The starting design is a 94-residue minibinder that lies against an ACT domain-containing protein from Motiliproteus, pairing one of its strands with a strand of the target.

Target sequence: MHRQMTVVSQDRPGLLVEVTSLLAEAGIDIRDLDSQEVGGQQFLKLICSDYDRGLAVLTAVGFQVIAQETVLIRLEDRPGALAQVARQLAEESVAVRGISLIQQSEGVGLVAISSDNDRRVREIFADALIN

Starting binder: SAFDELEEKLEELVEELEASGEIEAELEVGEDSIELSLESTEGGETSRYQSILFGVDSPEYPFEQAVVMGNWTIHIKVVRDEDEEVVEVTATRR

Predicted structure:
């Protein structure tokens, strides 16, 4: 089973080396790795040989980590942004299990959406989609 | 229930984080929903995390996030399926 995780960080030189070195030092093999920059943030999608240990290693040093099953969108952080996302999903009859706002810097919010219909969520928010 | 266990563990989380004096935490519990709100102003910058979880007692419920708030890592895992039921809420200060 290939459980994927997404590491979210501000874009900076050496991030990829830092993440891969931490996993290697813990004896965790990286089966797949993909990197993407959006809006000054870097998103590392990775598959580890040991998902739970990989998650623990990365979070112990302070990395944000999001489960693969979550649709990620990037929105300007303004009053009502999360309510607007929730309203749109309700209008499309998407069964939301969870919706999370993560804000690390002014003006930009990362919204994680867990639902029963990832394809529809990605279609609805295609212009803001990260993954 | 997984909902009752999650509520209890989130209440403990809120107590721990507020006792630290580093994170403002609020929990709002509805009939079928739980909302957690966290805010930190460490280092002069504000970080916010808000999560609303619905239907935690559903037959299948995969949810897992690890979020960094200042010097804290908060890990929330709620998984329910045929052979697994896990409710984990932890806070670790670096």
């Amino acid at each position: 089973m290939h459980r994927q995780m997404t590491v979210v960080s501000q874009d900076r030189p050496g991030l990829l080396v830092e993440v891969t070195s931490l996993l290697a030092e813990a004896g965790i093999d990286i089966r797949d790795l993909d990197s993407q920059e959006v809006g000054g943030q870097q998103f590392l999608k990775l598959i580890c040989s040991d998902y739970d240990r990989g998650l623990a290693v990365l979070t112990a040093v302070g990395f944000q980590v999001i489960a693969q099953e979550t649709v990620l969108i990037r929105l300007e952080d303004r009053p009502g942004a999360l309510a607007q996302v929730a309203r749109q999903l309700a209008e499309e009859s998407v069964a939301v299990r969870g919706i999370s706002l993560i804000q690390q810097s002014e003006g930009v919010g990362l919204v994680a959406i867990s639902s029963d219909n990832d394809r529809r969520v990605r279609e609805i928010f295609a212009d803001a989609l990260i993954n | 229930s997984a909902f009752d266990e999650l509520e209890e563990k989130l209440e403990e989380l809120v107590e721990e984080l507020e006792a630290s004096g580093e994170i403002e935490a609020e929990l709002e519990v509805g009939e079928d929903s739980i909302e957690l709100s966290l805010e930190s102003t460490e280092g002069g910058e504000t970080s916010r995390y808000q999560s609303i979880l619905f239907g935690v007692d559903s037959p299948e419920y995969p949810f897992e996030q690890a979020v960094v708030m200042g010097n804290w890592t908060i890990h929330i895992k709620v998984v329910r399926d045929e052979d697994e039921e896990v409710v984990e809420v932890t806070a670790t200060r670096r």

All structures and binding effects described here are computed predictions, not measurements. Target residues are always labelled as such, and the rest are the binder's.

Along binder strand 3, R48, Q50, I52 and F54 make backbone hydrogen bonds to target Q103, L101, I99 and R97, respectively. Strands 4 and 5 cover a second patch, around target T59 to V65.

## Design 1: position 49

Checked computationally, Y49→L looks like a large downgrade in binding. The strand 3 tyrosine lies against target S100 and I102, whereas with leucine the binder cannot be placed reliably at all. There are no new contacts to interpret, but the smaller aliphatic side chain presumably cannot cover the target strand as the ring does.

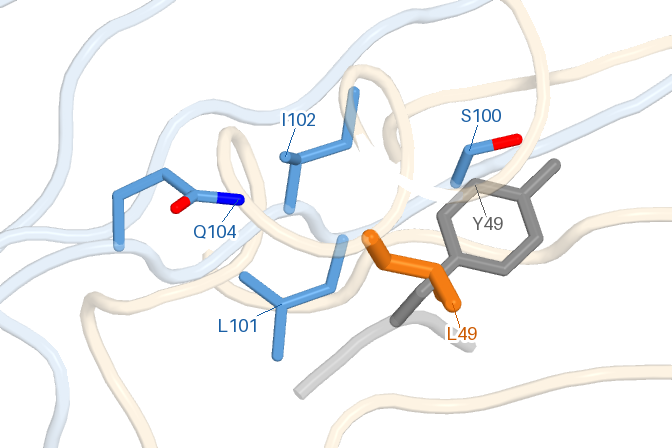
Y49→L overlaid on the earlier pose, with the old side chain gray, the new one orange, and target S100, L101, I102 and Q104 blue. In every panel, a dashed line is a polar contact in that particular model; some don't hold up in repeat predictions, and the text doesn't count them.

## Design 2: positions 42, 59 and 75

E42→I, P59→E and H75→R together probably make a better binder. Loop positions 42 and 59 have no lasting contact with the target before or after. On strand 5, histidine grazes target L55, and arginine grazes target D52 as well. Elsewhere, P62 settles against target R97, and A66 loses its backbone bond to target V65. These contacts do not explain the gain or single out a mutation. All three carry forward.

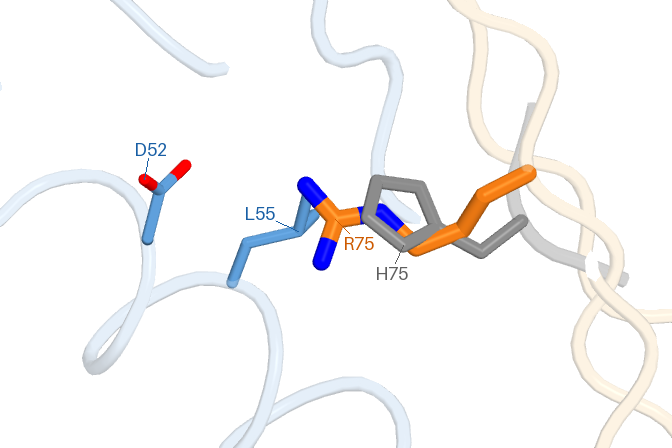
H75→R beside target D52 and L55.

## Design 3: position 62

With P62→E, the binder likely ranks above the best design so far. On strand 4, proline's packing against target R97 gives way to glancing contacts with target R3, Q68, R97 and S114. E64 gains a backbone hydrogen bond to target Q68, though S51 and Q65 lose bonds to target S100. An acid plausibly suits a site flanked by arginines, and the mutation is kept.

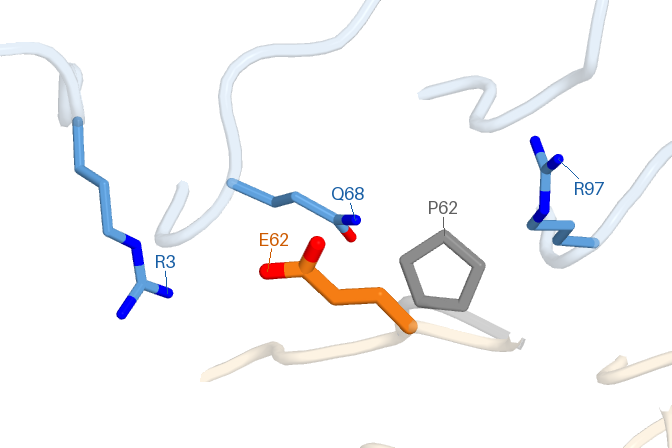
P62→E with target R3, Q68 and R97.

## Design 4: positions 46 and 75

Following T46→N and R75→H, the complex is predicted to be more stable. Threonine had no settled contact, while asparagine draws the loop against target Q64 and I102 and pairs its backbone with target Q103, to which S47 now also bonds. Restoring histidine gives up the salt bridge that R75 had by now formed with target D52. The docked loop may outweigh that loss, but neither mutation is isolated here. Both carry forward.

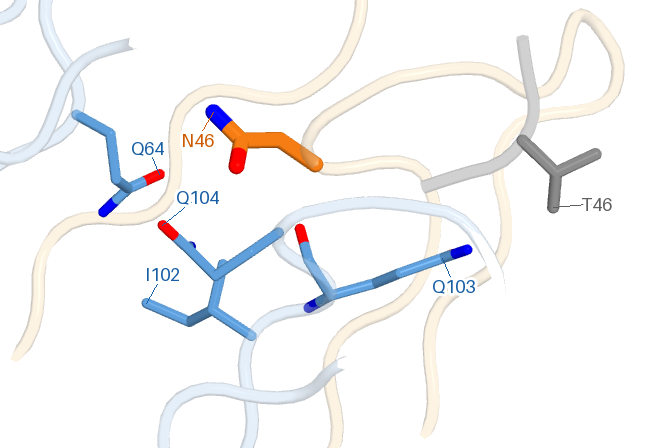
T46→N near target Q64, I102, Q103 and Q104, with the old binder overlaid on the new pose.

## Design 5: position 68

Once V68→R is introduced, the modelled interaction weakens sharply. The strand 4 valine nestles among target T59, G62, F63 and Q64 and makes a backbone hydrogen bond to the last of these. Arginine only brushes target G62 and Q64, and that bond disappears. The site appears to suit a compact hydrophobic group much better than a long, charged one.

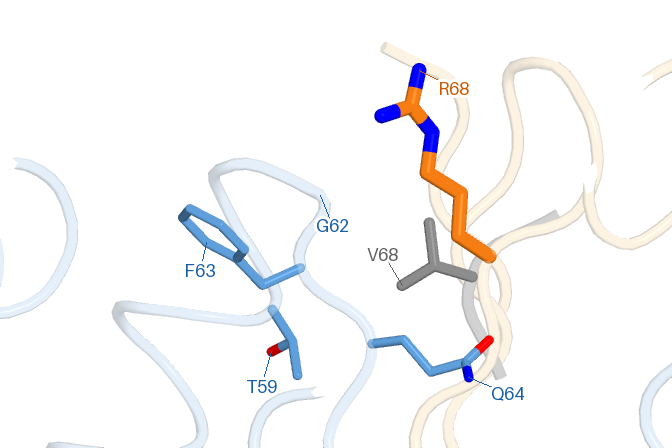
V68→R with target T59, G62, F63 and Q64.

## Design 6: positions 46 and 52

With N46→T and I52→M, the complex is expected to form about as readily. Methionine preserves isoleucine's packing against target L82 and I99, along with the strand pairing. Threonine loosens the loop, and S47 lets go of target Q103, so those loop contacts may matter less than their appearance suggests. Neither mutation is kept.

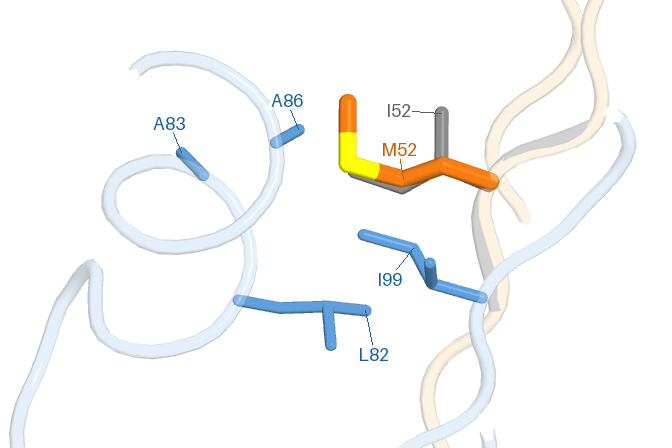
I52→M with target L82, A83, A86 and I99.

## Design 7: position 94

In the calculation, R94→I looks like a wash. The C-terminal arginine only skims target T59 through G62, and isoleucine does much the same. Such a peripheral position seems to care little about trading charge for hydrophobicity. R94 stays.

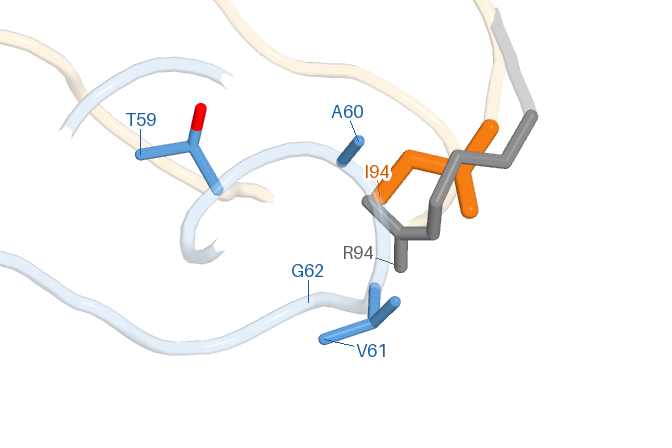
R94→I beside target T59, A60, V61 and G62.

## Design 8: position 61

Y61→W probably makes a worse binder. Either ring on strand 4 rests against target R97, but only tyrosine hydrogen-bonds to that residue's backbone. Neighbouring E62 also loses a salt bridge to target R3. The likely reading is that a larger ring cannot make up for a well-placed hydroxyl.

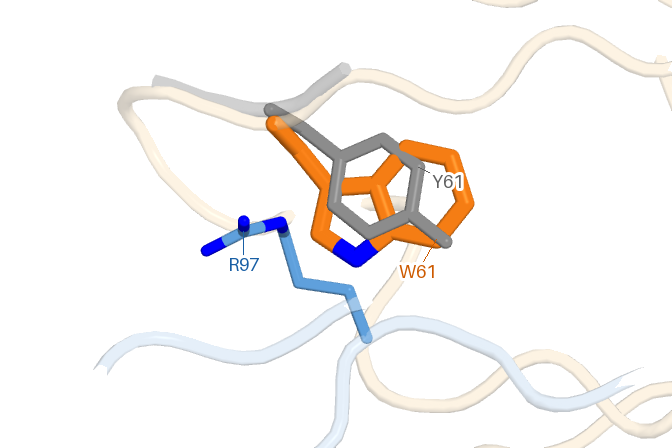
Y61→W against target R97.

## Design 9: positions 46, 47 and 65

With N46→R, S47→H and Q65→L, the binder likely ranks below the best design so far. R46 retains a backbone hydrogen bond to target Q103 but loses the packing against target Q64 and I102, and H47 lacks serine's bond to target Q103. On strand 4, leucine meets target I66 more closely than glutamine did, yet Y49 comes away from target S100. The losses seem to outweigh the new packing, though no single mutation can be blamed.

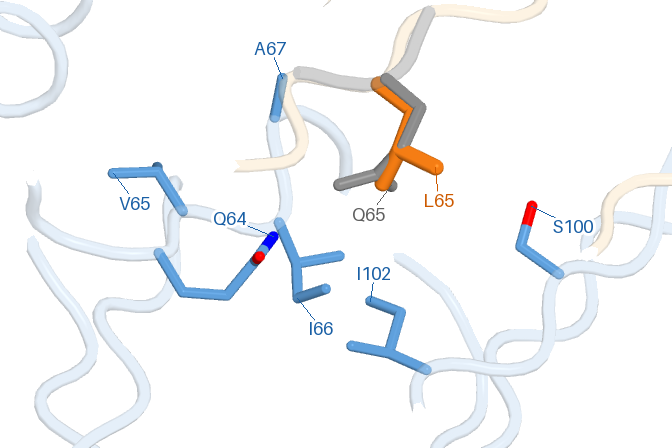
Q65→L among target Q64 to A67, S100 and I102.

## Design 10: positions 48, 66 and 73

Following R48→S, A66→T and T73→N, the complex is computed to be about equally stable. Serine keeps the backbone pairing with target Q103 but forfeits arginine's salt bridge to target D77. T66 adds packing against target L55 and T59 and a hydrogen bond to the backbone of target V65. N73 bonds to the backbone of target T59, as threonine did. Gains and losses may cancel, or each may be small. The set is not carried forward.

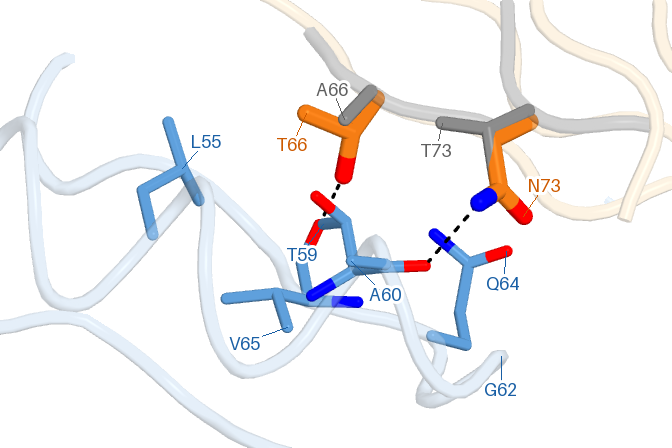
A66→T and T73→N with target L55, T59, A60, G62, Q64 and V65.

## Design 11: positions 46, 51 and 86

Once N46→T, S51→V and V86→E are introduced, the predicted interaction weakens. The loop again loses its hold on target Q64, I102 and Q103. Valine sits against target S100 as serine did, but Y49 loses its hydrogen bond there. Position 86 stays off the interface. Since N46→T was tolerated in design 6, suspicion falls on the other mutations or on the combination.

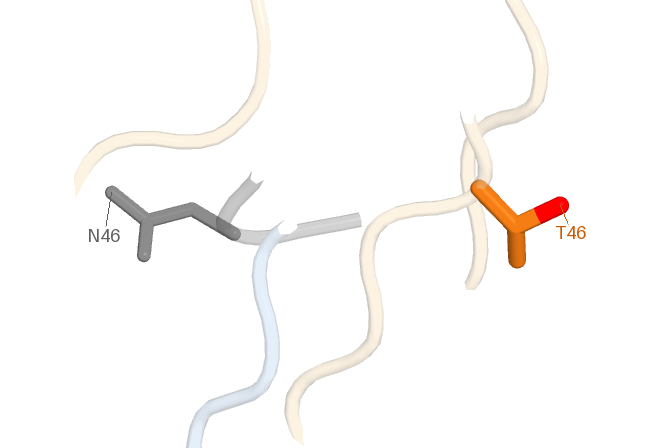
N46→T, with the old binder overlaid on the new pose and no target residue near enough to draw.

## Design 12: position 45

If the binder takes E45→Q, its complex is expected to form about as readily. Glutamate leans on target Q10, whereas glutamine hydrogen-bonds to the backbone of target G62. This loop position apparently can swap partners and does not depend on its charge. E45 stays.

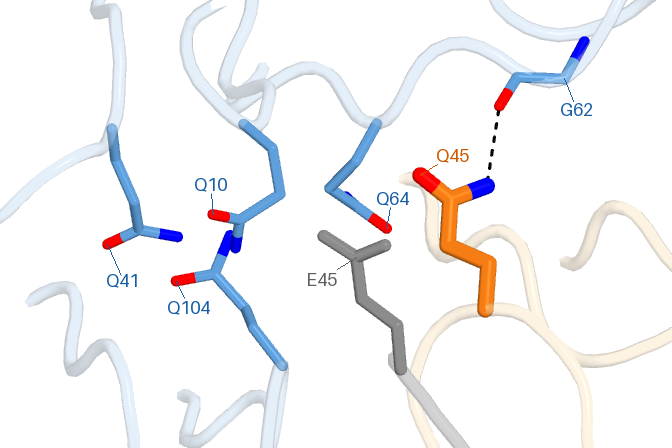
E45→Q with target Q10, Q41, G62, Q64 and Q104.

## Design 13: position 64

As modelled, E64→F looks like a major downgrade. The strand 4 glutamate lies against target A67 and Q68, with a backbone hydrogen bond to the latter, despite the nearby negative charge of target D52. Phenylalanine contacts target L55 and A67 and releases target Q68.

Strand 3 changes too: Y49 takes over the backbone pairing with target Q103 from R48, which also loses its salt bridge to target D77. This suggests a slip in strand register, at a cost that the new hydrophobic contact does not repay.

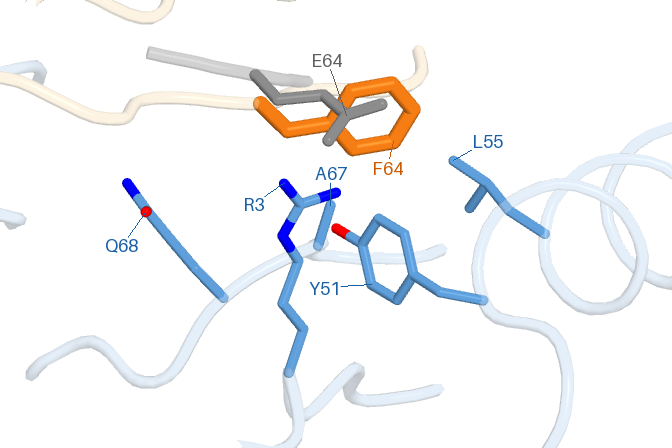
E64→F with target R3, Y51, L55, A67 and Q68.

## Design 14: positions 44, 52 and 73

G44→T, I52→L and T73→S probably give a worse binder. Position 44 remains without a regular partner, and S73 preserves the bond to the backbone of target T59. The conspicuous change is at 52, where leucine lies against target S100, losing both the packing with target L82 and I99 and the backbone pairing. Leucine's different branching may fit poorly, although this design does not test it alone.

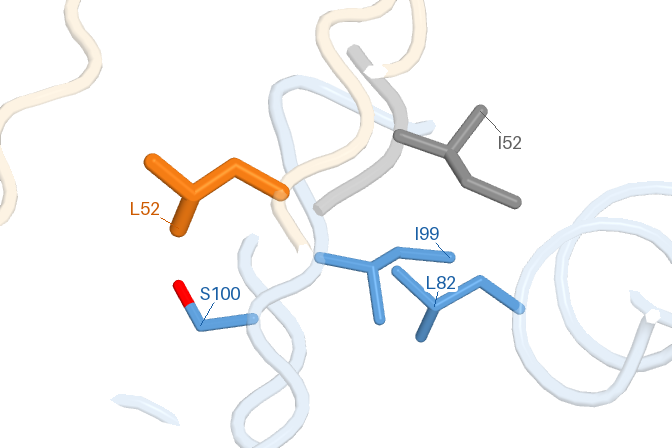
I52→L near target L82, I99 and S100, with the old binder overlaid on the new pose.

## Design 15: position 65

With Q65→N, the binder likely ranks far below the best design so far. Glutamine makes only light contact with target Q64 through A67 and S100. Asparagine, one methylene shorter, hydrogen-bonds to target S100, but Y49 again displaces R48 opposite target Q103, and the salt bridge to target D77 goes. Glutamine's reach may help keep the strands aligned, even though its own contacts look unimportant.

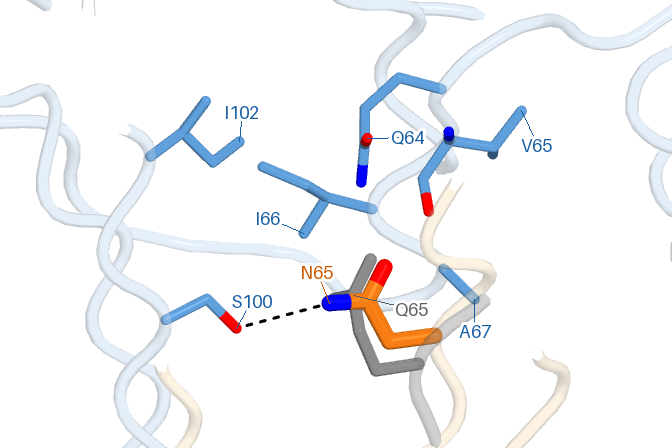
Q65→N among target Q64 to A67, S100 and I102.

## Design 16: positions 48, 63 and 65

Following R48→L, F63→E and Q65→L, the complex is predicted to be much less stable. F63 had covered target G98, while glutamate instead forms a salt bridge with target R97 and a hydrogen bond with target S114. But the pose shifts: L48 loses arginine's bonds to target D77 and Q103, L65 scarcely reaches target V65 and A67, and Y49 leaves target S100 for target Q103. The blame cannot be apportioned, though both designs containing Q65→L fare poorly.

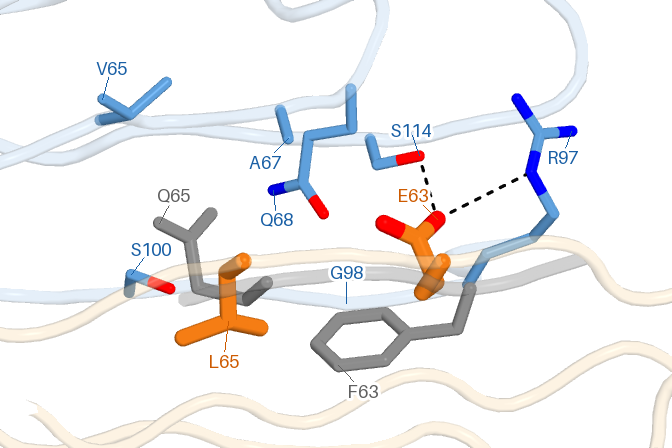
F63→E and Q65→L with target V65, A67, Q68, R97, G98, S100 and S114.

## Design 17: position 49

Once Y49→Q is introduced, the computed interaction weakens greatly. Tyrosine covers target S100 and I102 and hydrogen-bonds to the former. Glutamine instead takes R48's backbone pairing with target Q103, and S51 pairs with target L101, again suggesting a slipped strand. Neither leucine nor a polar amide can stand in, which points to the ring, perhaps together with its hydroxyl.

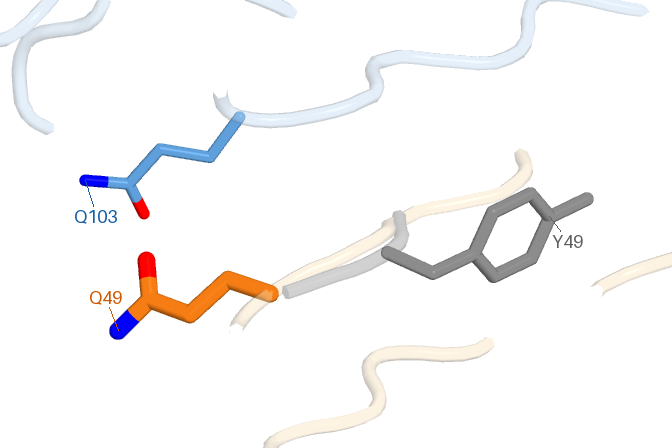
Y49→Q beside target Q103, with the old binder overlaid on the new pose.

## Design 18: position 52

With I52→M alone, the complex is expected to form about as readily. Methionine keeps isoleucine's contacts with target L82 and I99, including the backbone pairing, and also reaches target A86. Its flexible chain seems to adapt to this hydrophobic patch without any clear benefit, in agreement with design 6. I52 stays.

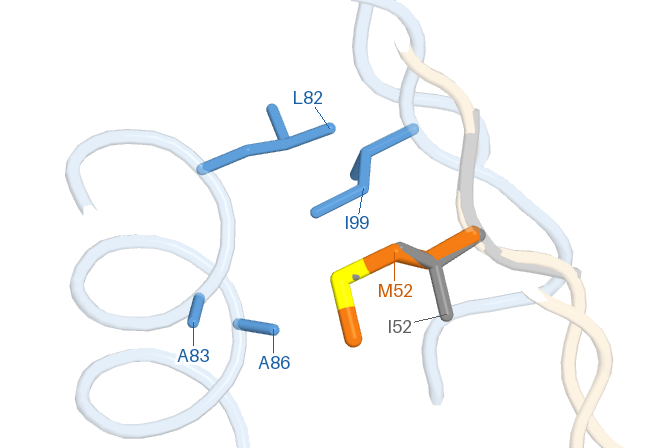
I52→M alone, with target L82, A83, A86 and I99.

## The final design

The best overall is design 4, which carries E42→I, T46→N, P59→E and P62→E, with position 75 back at histidine. It is predicted to bind far better than the starting design, and its interface is modelled with confidence.

Final binder: SAFDELEEKLEELVEELEASGEIEAELEVGEDSIELSLESTIGGENSRYQSILFGVDSEEYEFEQAVVMGNWTIHIKVVRDEDEEVVEVTATRR

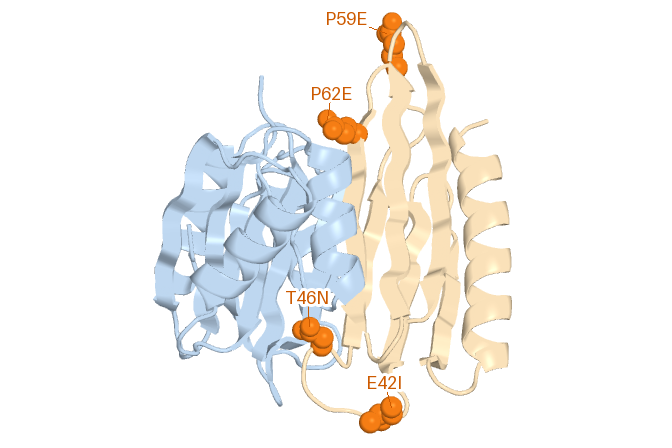
The whole final complex, with the target pale blue, the binder pale orange, and side chains that differ from the start as orange spheres.

## What this target wants

The predictions favor a binder strand held in register along target R97 to Q103. That strand does best with tyrosine at 49, over target S100 and I102, and with isoleucine or methionine at 52, against target L82 and I99. F54 adds hydrophobic packing, though it is never varied. At 48, the backbone pairing seems to matter more than the salt bridge.

On strand 4, they favor tyrosine at 61 for its bond to the backbone of target R97, glutamate at 62 near target R3 and R97, glutamate at 64 beside target Q68, glutamine at 65, and a compact valine at 68. Asparagine at 46 docks the loop, although its individual benefit is uncertain, and positions 45 and 94 tolerate the substitutions tried.

The predictions argue against removing the ring at 49, enlarging it at 61, placing an aromatic at 64, shortening 65, or putting a long, charged side chain at 68. An attractive new local contact is not expected to help if the paired strand slips in the process.